Fitting a helical minibinder to a TauD/TfdA-like protein

How does a helix grip a surface where prolines and other nonpolar side chains lie among charges, amides and exposed backbone? It has to cover the greasy parts without stranding polar groups that would otherwise bond to water. That is the problem at this site on a TauD/TfdA-like domain-containing protein from leotiomyceta.

The target sequence is: MQRLSRPLHSASKLFRHKPRSTSSIHSIPSIPVPGPTLASESSHLDTVNHTLQNEGILHMHLAFPDDESRYIQNLLLNLHKSHAHGLPLTHSANRGWMWDIRPSADSFQSNNHQARSETTEEFPWHTDCSYEAEPPRFFALQVLQPDQCGGGTLSVLNVDQLLTLLSPFAREWLFTPNYRITVPPEFIKSQGETEIVGNLLTINPNSNATQLRFREDIVTPLCEEAAKALAELKRVLLGPAAKERILNLTPEMLPRGSIILMDNGRWLHARNEVKDPNRHLRRVRWDARKFCTQPQV

The starting minibinder, 74 residues long, is: SDEEEERAELEKIARMEQQEENLEEQIARLEASGSNPAMAEELRGMLRRNRRRLRRARREFRPARARRRRRRAA

Modelled complex:
Amino acid sequence: MQRLSRPLHSASKLFRHKPRSTSSIHSIPSIPVPGPTLASESSHLDTVNHTLQNEGILHMHLAFPDDESRYIQNLLLNLHKSHAHGLPLTHSANRGWMWDIRPSADSFQSNNHQARSETTEEFPWHTDCSYEAEPPRFFALQVLQPDQCGGGTLSVLNVDQLLTLLSPFAREWLFTPNYRITVPPEFIKSQGETEIVGNLLTINPNSNATQLRFREDIVTPLCEEAAKALAELKRVLLGPAAKERILNLTPEMLPRGSIILMDNGRWLHARNEVKDPNRHLRRVRWDARKFCTQPQV
Amino acid sequence: SDEEEERAELEKIARMEQQEENLEEQIARLEASGSNPAMAEELRGMLRRNRRRLRRARREFRPARARRRRRRAA
């Protein structure tokens, strides 16, 4: 007698069905920030933290100029003090926490050599630092100057919604440690470490939210089942059902003074071609955590 | 080679053992919190299937020396 277990639809209870509307800024929690001192206000900090925990994404609009990114830096320090966020990641002592994202001025001077990085093709679906054992849980992008030439749209996709589009087979195998994730040479932190072997999908032990780490060009499946699951993920990401769930945040929706905060494991992000040499975003990443509670070793 | 096949199978077994530990830990945390019983049930299903695959892999494992002897006998 074959044992009758619950049908695979019980697996679908893991992924809540989300609204299917095409994205707009109105589909994302959004709050105004009328003054810089809100970065220290208890009720504001509570709202930011609760929104990140619940939705994993938040748009803020600064009603004041902040070219030195003082608001976001103060906010993150206070979230650390009052809500147990880990500190922002530093890149170097001279730069602190913030990374400027813009086409290089040198790139335009030597277009053939540097023009590809300035007009880099779309940045496909990914999470940041997926090659790290401890990727940042969160990142933020502050818009200092939006793309004004028809490029630079930020697209985001909720991982829980994506997972409702995957077969139970794909979800299960993405959850296994059957993927080699190659660490680009410029980011090797340990002597001799050039890759890690791990899963792409896990459950965050603190929030119980499903998390994905993914960047297509650095992932190699280690068995046929893992390969099938990865192929399905890639196909679904480019398919019509996922397209219905993508939130496209255009430069017009994210004017100068916008800040987008995102849970790096709960939202995939992508960007189309940058067409404006003056486009300038500033990024900070924080709260680095192990991707899964462990498998160790 | 037979040694390469042996190493590949041992690595496969190790990854299934790693997954067993991962699933056990995640299930324990979900059950302690009580916050998502549907997810805990899904992970328990994955754990059962992973354990079956691991038992099969251990049962079918053959060291390189045994693989060479069987090839000669055939």

The binder meets the target with two helices and the loop between them. Each mutant is compared with the parent, meaning the best design up to that point. All structures and effects on binding described here are computed, and none is measured.

Q: What happens with L23Q, in the binder's first helix?

A: The mutant underperforms the parent in silico, so leucine stays. L23 rests against the target's F175, whereas Q23 meets the target's T90 in a different binding pose. A polar amide is probably a poorer partner for the aromatic ring, though the change of pose makes the local effect hard to separate.

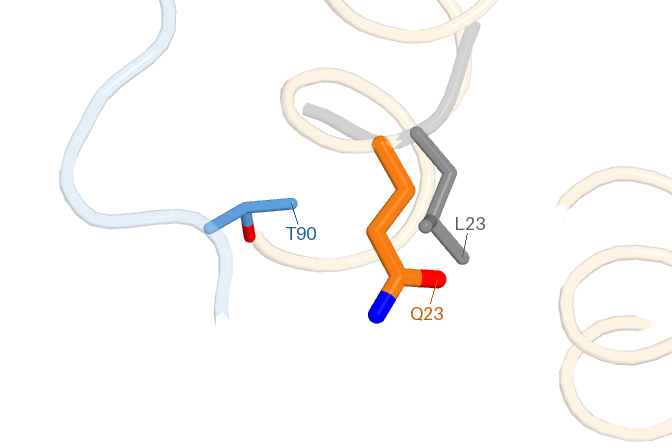
L23Q near target T90, with the old binder laid onto the new pose, the old side chain gray, the new one orange and target residues blue. In every panel, a dashed line is a polar contact in that particular model; the text follows the consensus of the predictions, so the two can differ.

Q: How does S33K, near the end of that helix, fare?

A: It performs about as well as the parent and is not kept. Serine only grazes the target's N208, while lysine reaches the backbone of target P205 and N206 and forms hydrogen bonds. The cost of immobilizing a long, flexible side chain may offset those bonds.

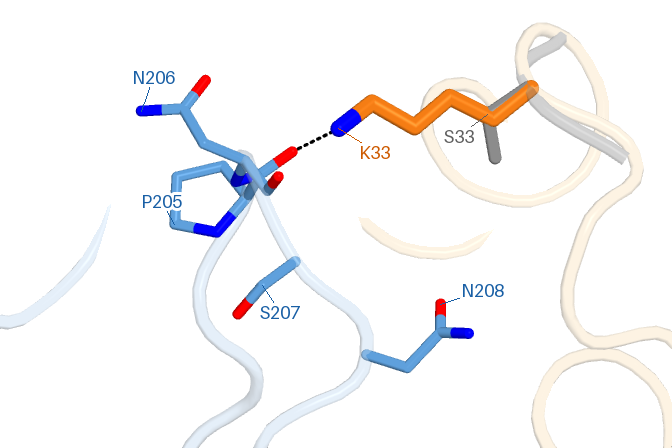
S33K beside target P205, N206, S207 and N208.

Q: What does Q26F do in the first helix?

A: In silico, it underperforms by a wide margin and is dropped. Q26 lies against target F175 and I203 while hydrogen bonding to T202 and the backbone of I203. The mutant cannot be placed reliably on the target, so its contacts are unknown. A likely explanation is that phenylalanine adds bulk while supplying neither hydrogen bond.

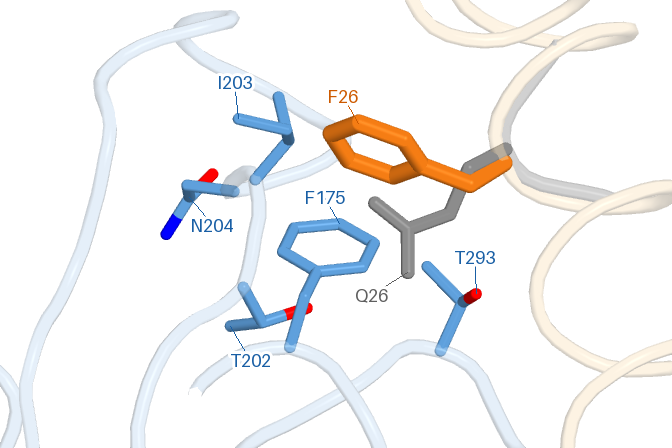
Q26F laid onto the parent's pose, with target F175, T202, I203, N204 and T293.

Q: And M39Y, in the second helix?

A: This mutant greatly underperforms the parent in silico, and methionine remains. M39 nestles against the target's I203, but with tyrosine no dependable pose emerges. A flexible nonpolar chain may fit where a rigid ring bearing a hydroxyl does not.

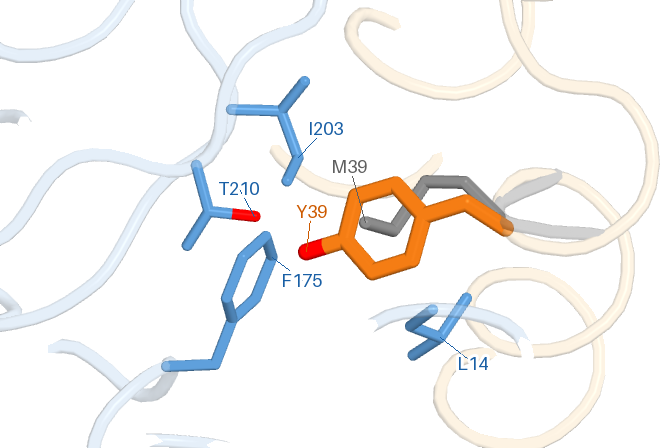
M39Y laid onto the parent's pose, with target L14, F175, I203 and T210.

Q: What follows from R15T, in the first helix?

A: It underperforms severely in silico and is discarded. R15 stretches across target P177, N178 and L222 and hydrogen bonds to N178. The mutant's placement is uncertain. Threonine is probably too short to span these residues, and its branched side chain is also less suited to a helix.

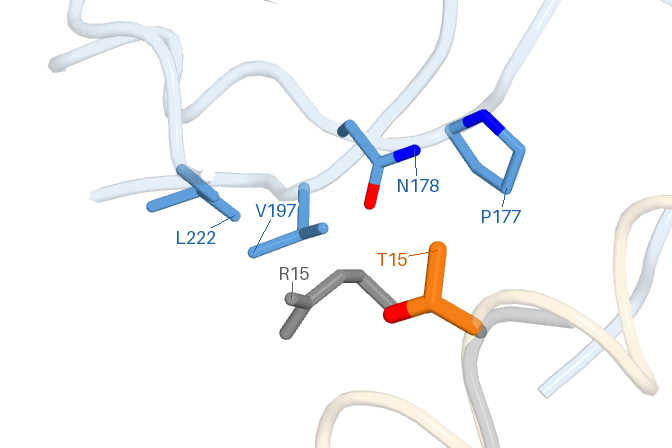
R15T laid onto the parent's pose, with target P177, N178, V197 and L222.

Q: One helical turn along, what is the effect of Q19W?

A: The mutant outperforms the parent in silico and takes its place. Q19 touches target T176 and P177 and hydrogen bonds to the backbone of F175. Tryptophan gives up that bond in this model but lies against all three residues, while binder R15 loses its packing against target N178 and keeps the hydrogen bond. The broad indole ring plausibly repays these losses by covering more nonpolar surface.

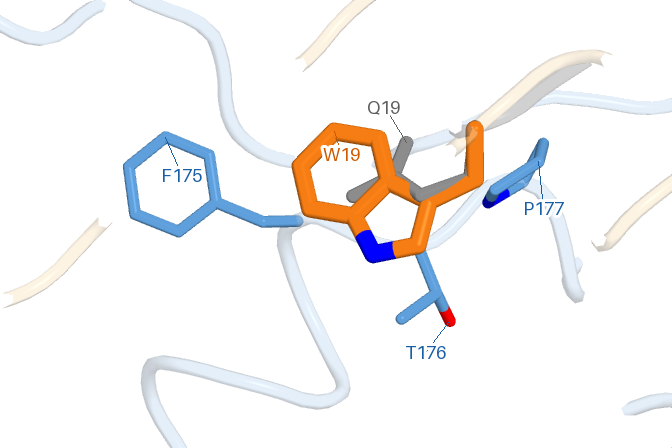
Q19W with target F175, T176 and P177.

Q: With binder W19 in place, how does R15K compare?

A: It underperforms heavily in silico, so arginine is retained. Where R15 contacts target P177 and L222 and bonds to N178, lysine finds no lasting partner. Binder Q26 also stops packing against target I203, while binder M39 gains contact with target F175. Positive charge alone seems insufficient: together with R15T, this suggests a need for arginine's reach and its flat, hydrogen-bonding guanidinium group.

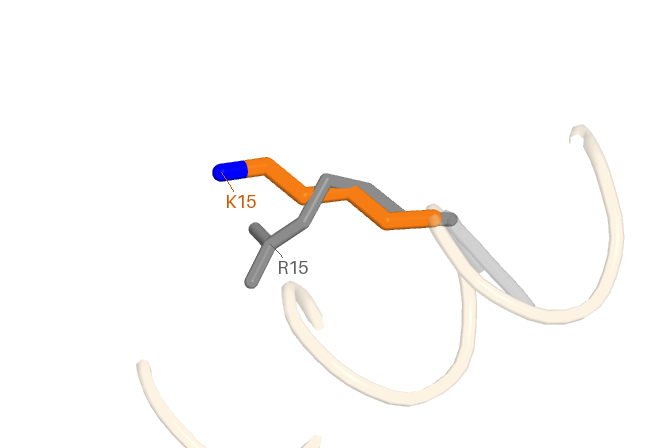
R15K with the old binder laid onto the new pose and no target residue near enough to draw.

Q: What about Q18V, also in the first helix?

A: The computed result is essentially unchanged, and glutamine stays. Q18 leans on the target's P177, whereas valine only brushes P177 and P295. This contact appears to contribute little, perhaps because binder R15 and W19 already cover the same proline.

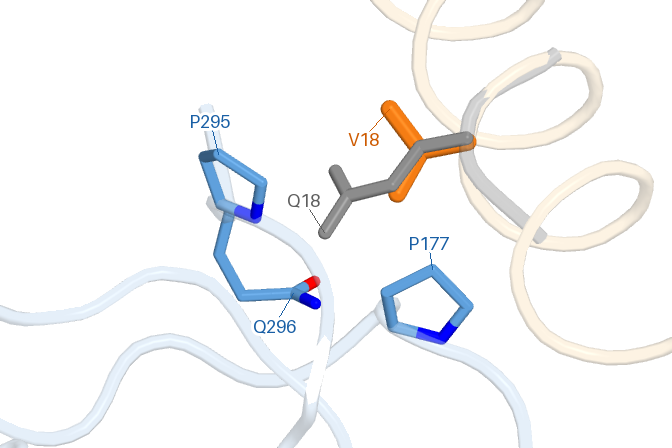
Q18V near target P177, P295 and Q296.

Q: In the second helix, what does M46F do?

A: In silico it outperforms the parent, and the mutation is carried forward alongside Q19W. Methionine and phenylalanine both sit against target E172 and F175, so the contacts alone do not explain the gain. The rigid ring may fit more snugly beside the target's aromatic F175.

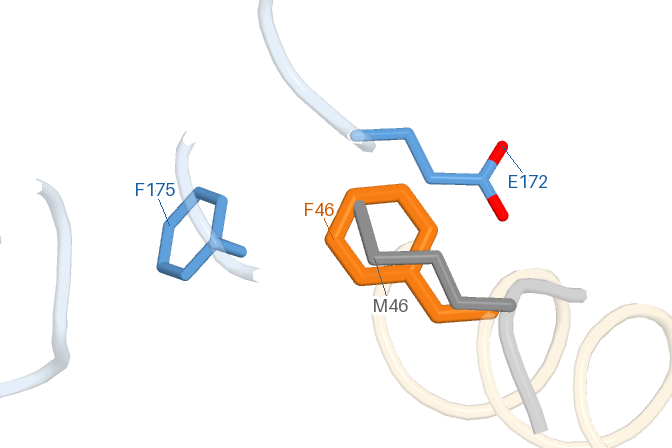
M46F with target E172 and F175.

Q: How does the design respond to R29N, in the first helix?

A: Mutant and parent come out about level, so the parent stands. R29 rests on the target's P205, which the shorter asparagine hardly reaches. Meanwhile, binder L30 gains contact with target I203. Either the two changes balance or the proline contact matters little.

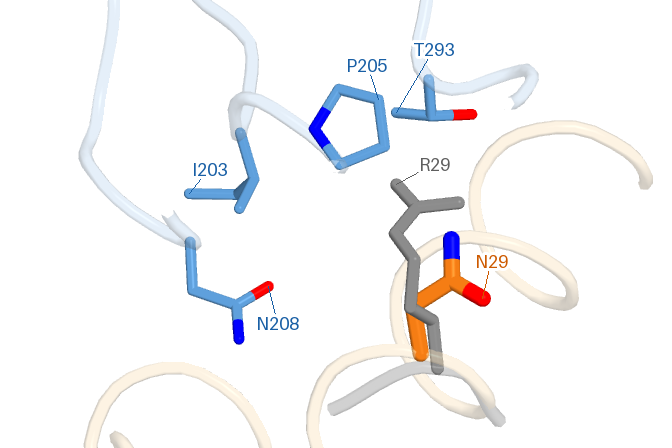
R29N near target I203, P205, N208 and T293.

Q: What happens when S33E puts a negative charge near the end of that helix?

A: The prediction hardly moves, and the mutation is left out. In this parent, S33 hydrogen bonds to the target's N208, while glutamate loses the bond and merely skims target P205. Since lysine also makes little difference here, the position seems tolerant of either charge.

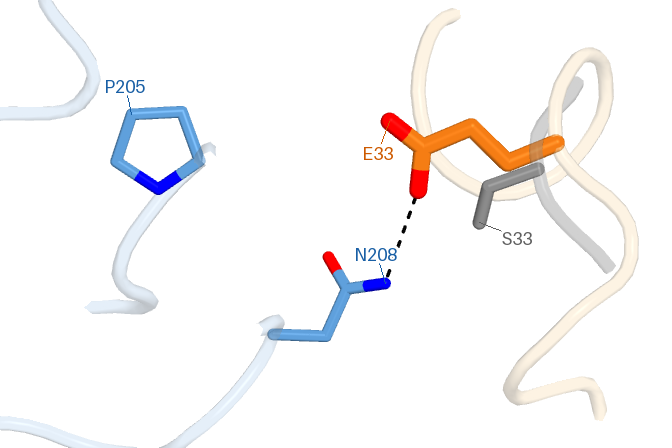
S33E near target P205 and N208.

Q: And the charge reversal R29E?

A: It roughly matches the parent in silico and is not adopted. Glutamate lies against the target's P205 as arginine does, although binder L30 loses contact with target N208. With positive, neutral and negative residues faring alike, binder position 29 appears to need no particular charge.

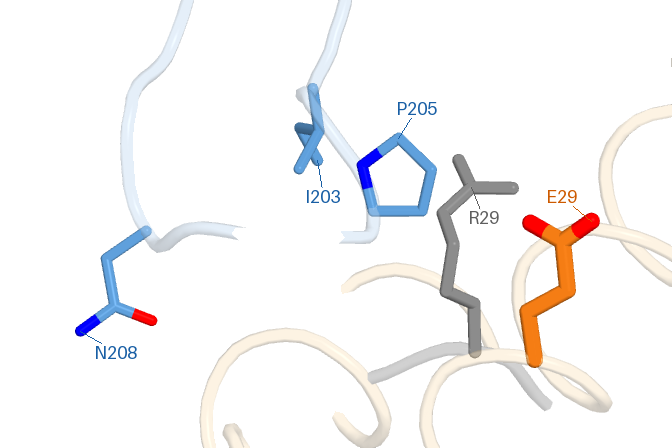
R29E near target I203, P205 and N208.

Q: What does W19N do to the first helix's contacts?

A: The mutant underperforms by a large margin in silico, and tryptophan stays. Asparagine still touches target T176 and P177 and adds a hydrogen bond to N178, but it loses F175 and the pose shifts. Binder N22 and L23 pick up target P177 and T176 respectively, and binder Q26 bonds to the target's F175 backbone. In exchange, binder R15 loses its bond to target N178, and binder L30 and R49 stop packing against target N208 and E172 respectively. Tryptophan beats both glutamine and asparagine here, suggesting that broad coverage counts for more than an amide's hydrogen bond.

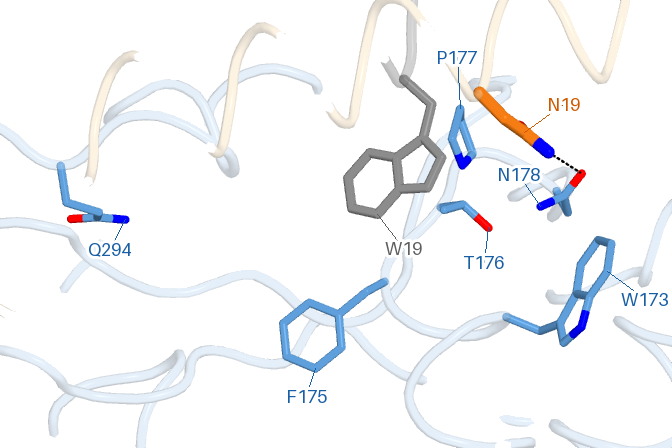
W19N with target W173, F175, T176, P177, N178 and Q294.

Q: What comes of M16H, in the first helix?

A: It outperforms the parent in silico and is kept. M16 has no consistent contact with the target, whereas histidine settles against target W173 and T176 and hydrogen bonds to N178. Binder K12 now touches target C223 and forms a salt bridge with E225, and binder R15 bonds to the backbone of target P177. The compact polar ring can pack and bond at once, which may seat this stretch of helix more closely.

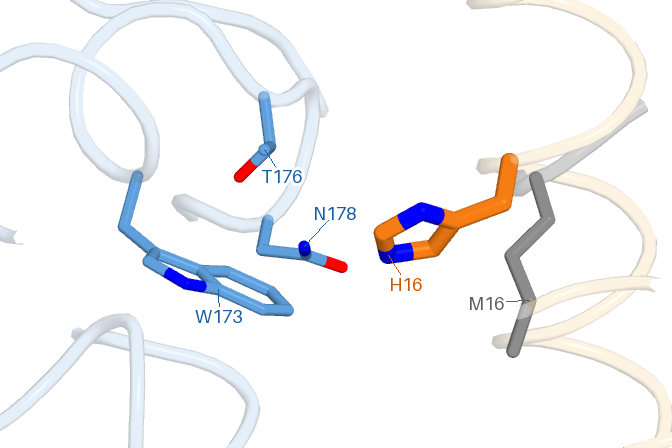
M16H with target W173, T176 and N178.

The best design overall is M16H/Q19W/M46F, which far outperforms the starting binder in silico and has a confidently predicted interface.

Its sequence is: SDEEEERAELEKIARHEQWEENLEEQIARLEASGSNPAMAEELRGFLRRNRRRLRRARREFRPARARRRRRRAA

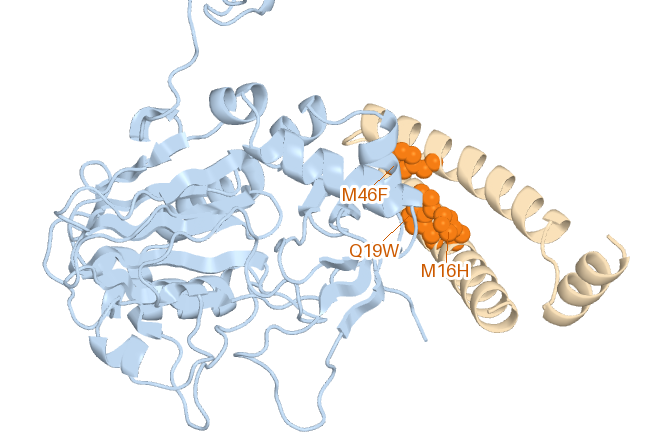
The whole final complex, with the target pale blue, the binder pale orange and the side chains that differ from the start as orange spheres.

The predictions favor a binder that covers the target's E172 to N178 stretch with rings and well-placed polar groups. On the first helix, that means arginine at 15 reaching target P177, N178 and L222, histidine at 16 packing and bonding beside it, and tryptophan at 19 spanning target F175 to P177. In the final model, W19 also bonds to the target's F175 backbone. Leucine is preferred to glutamine at binder position 23, and glutamine at 26 supplies hydrogen bonds to target T202 and I203.

On the second helix, the models favor methionine at 39 against target I203 and phenylalanine at 46 against target E172 and F175. Binder L43 also contacts target F175, and salt bridges link binder K12 to target E225, binder E42 to target R171, and binder R49 and R53 to target E172, though no mutant tests these binder residues. Binder positions 18, 29 and 33 accept the substitutions tried without clear gain. For predicted binding, the changes to avoid are shortening R15, even to lysine, putting a small amide at 19, making 23 polar, and introducing aromatic bulk at 26 or 39.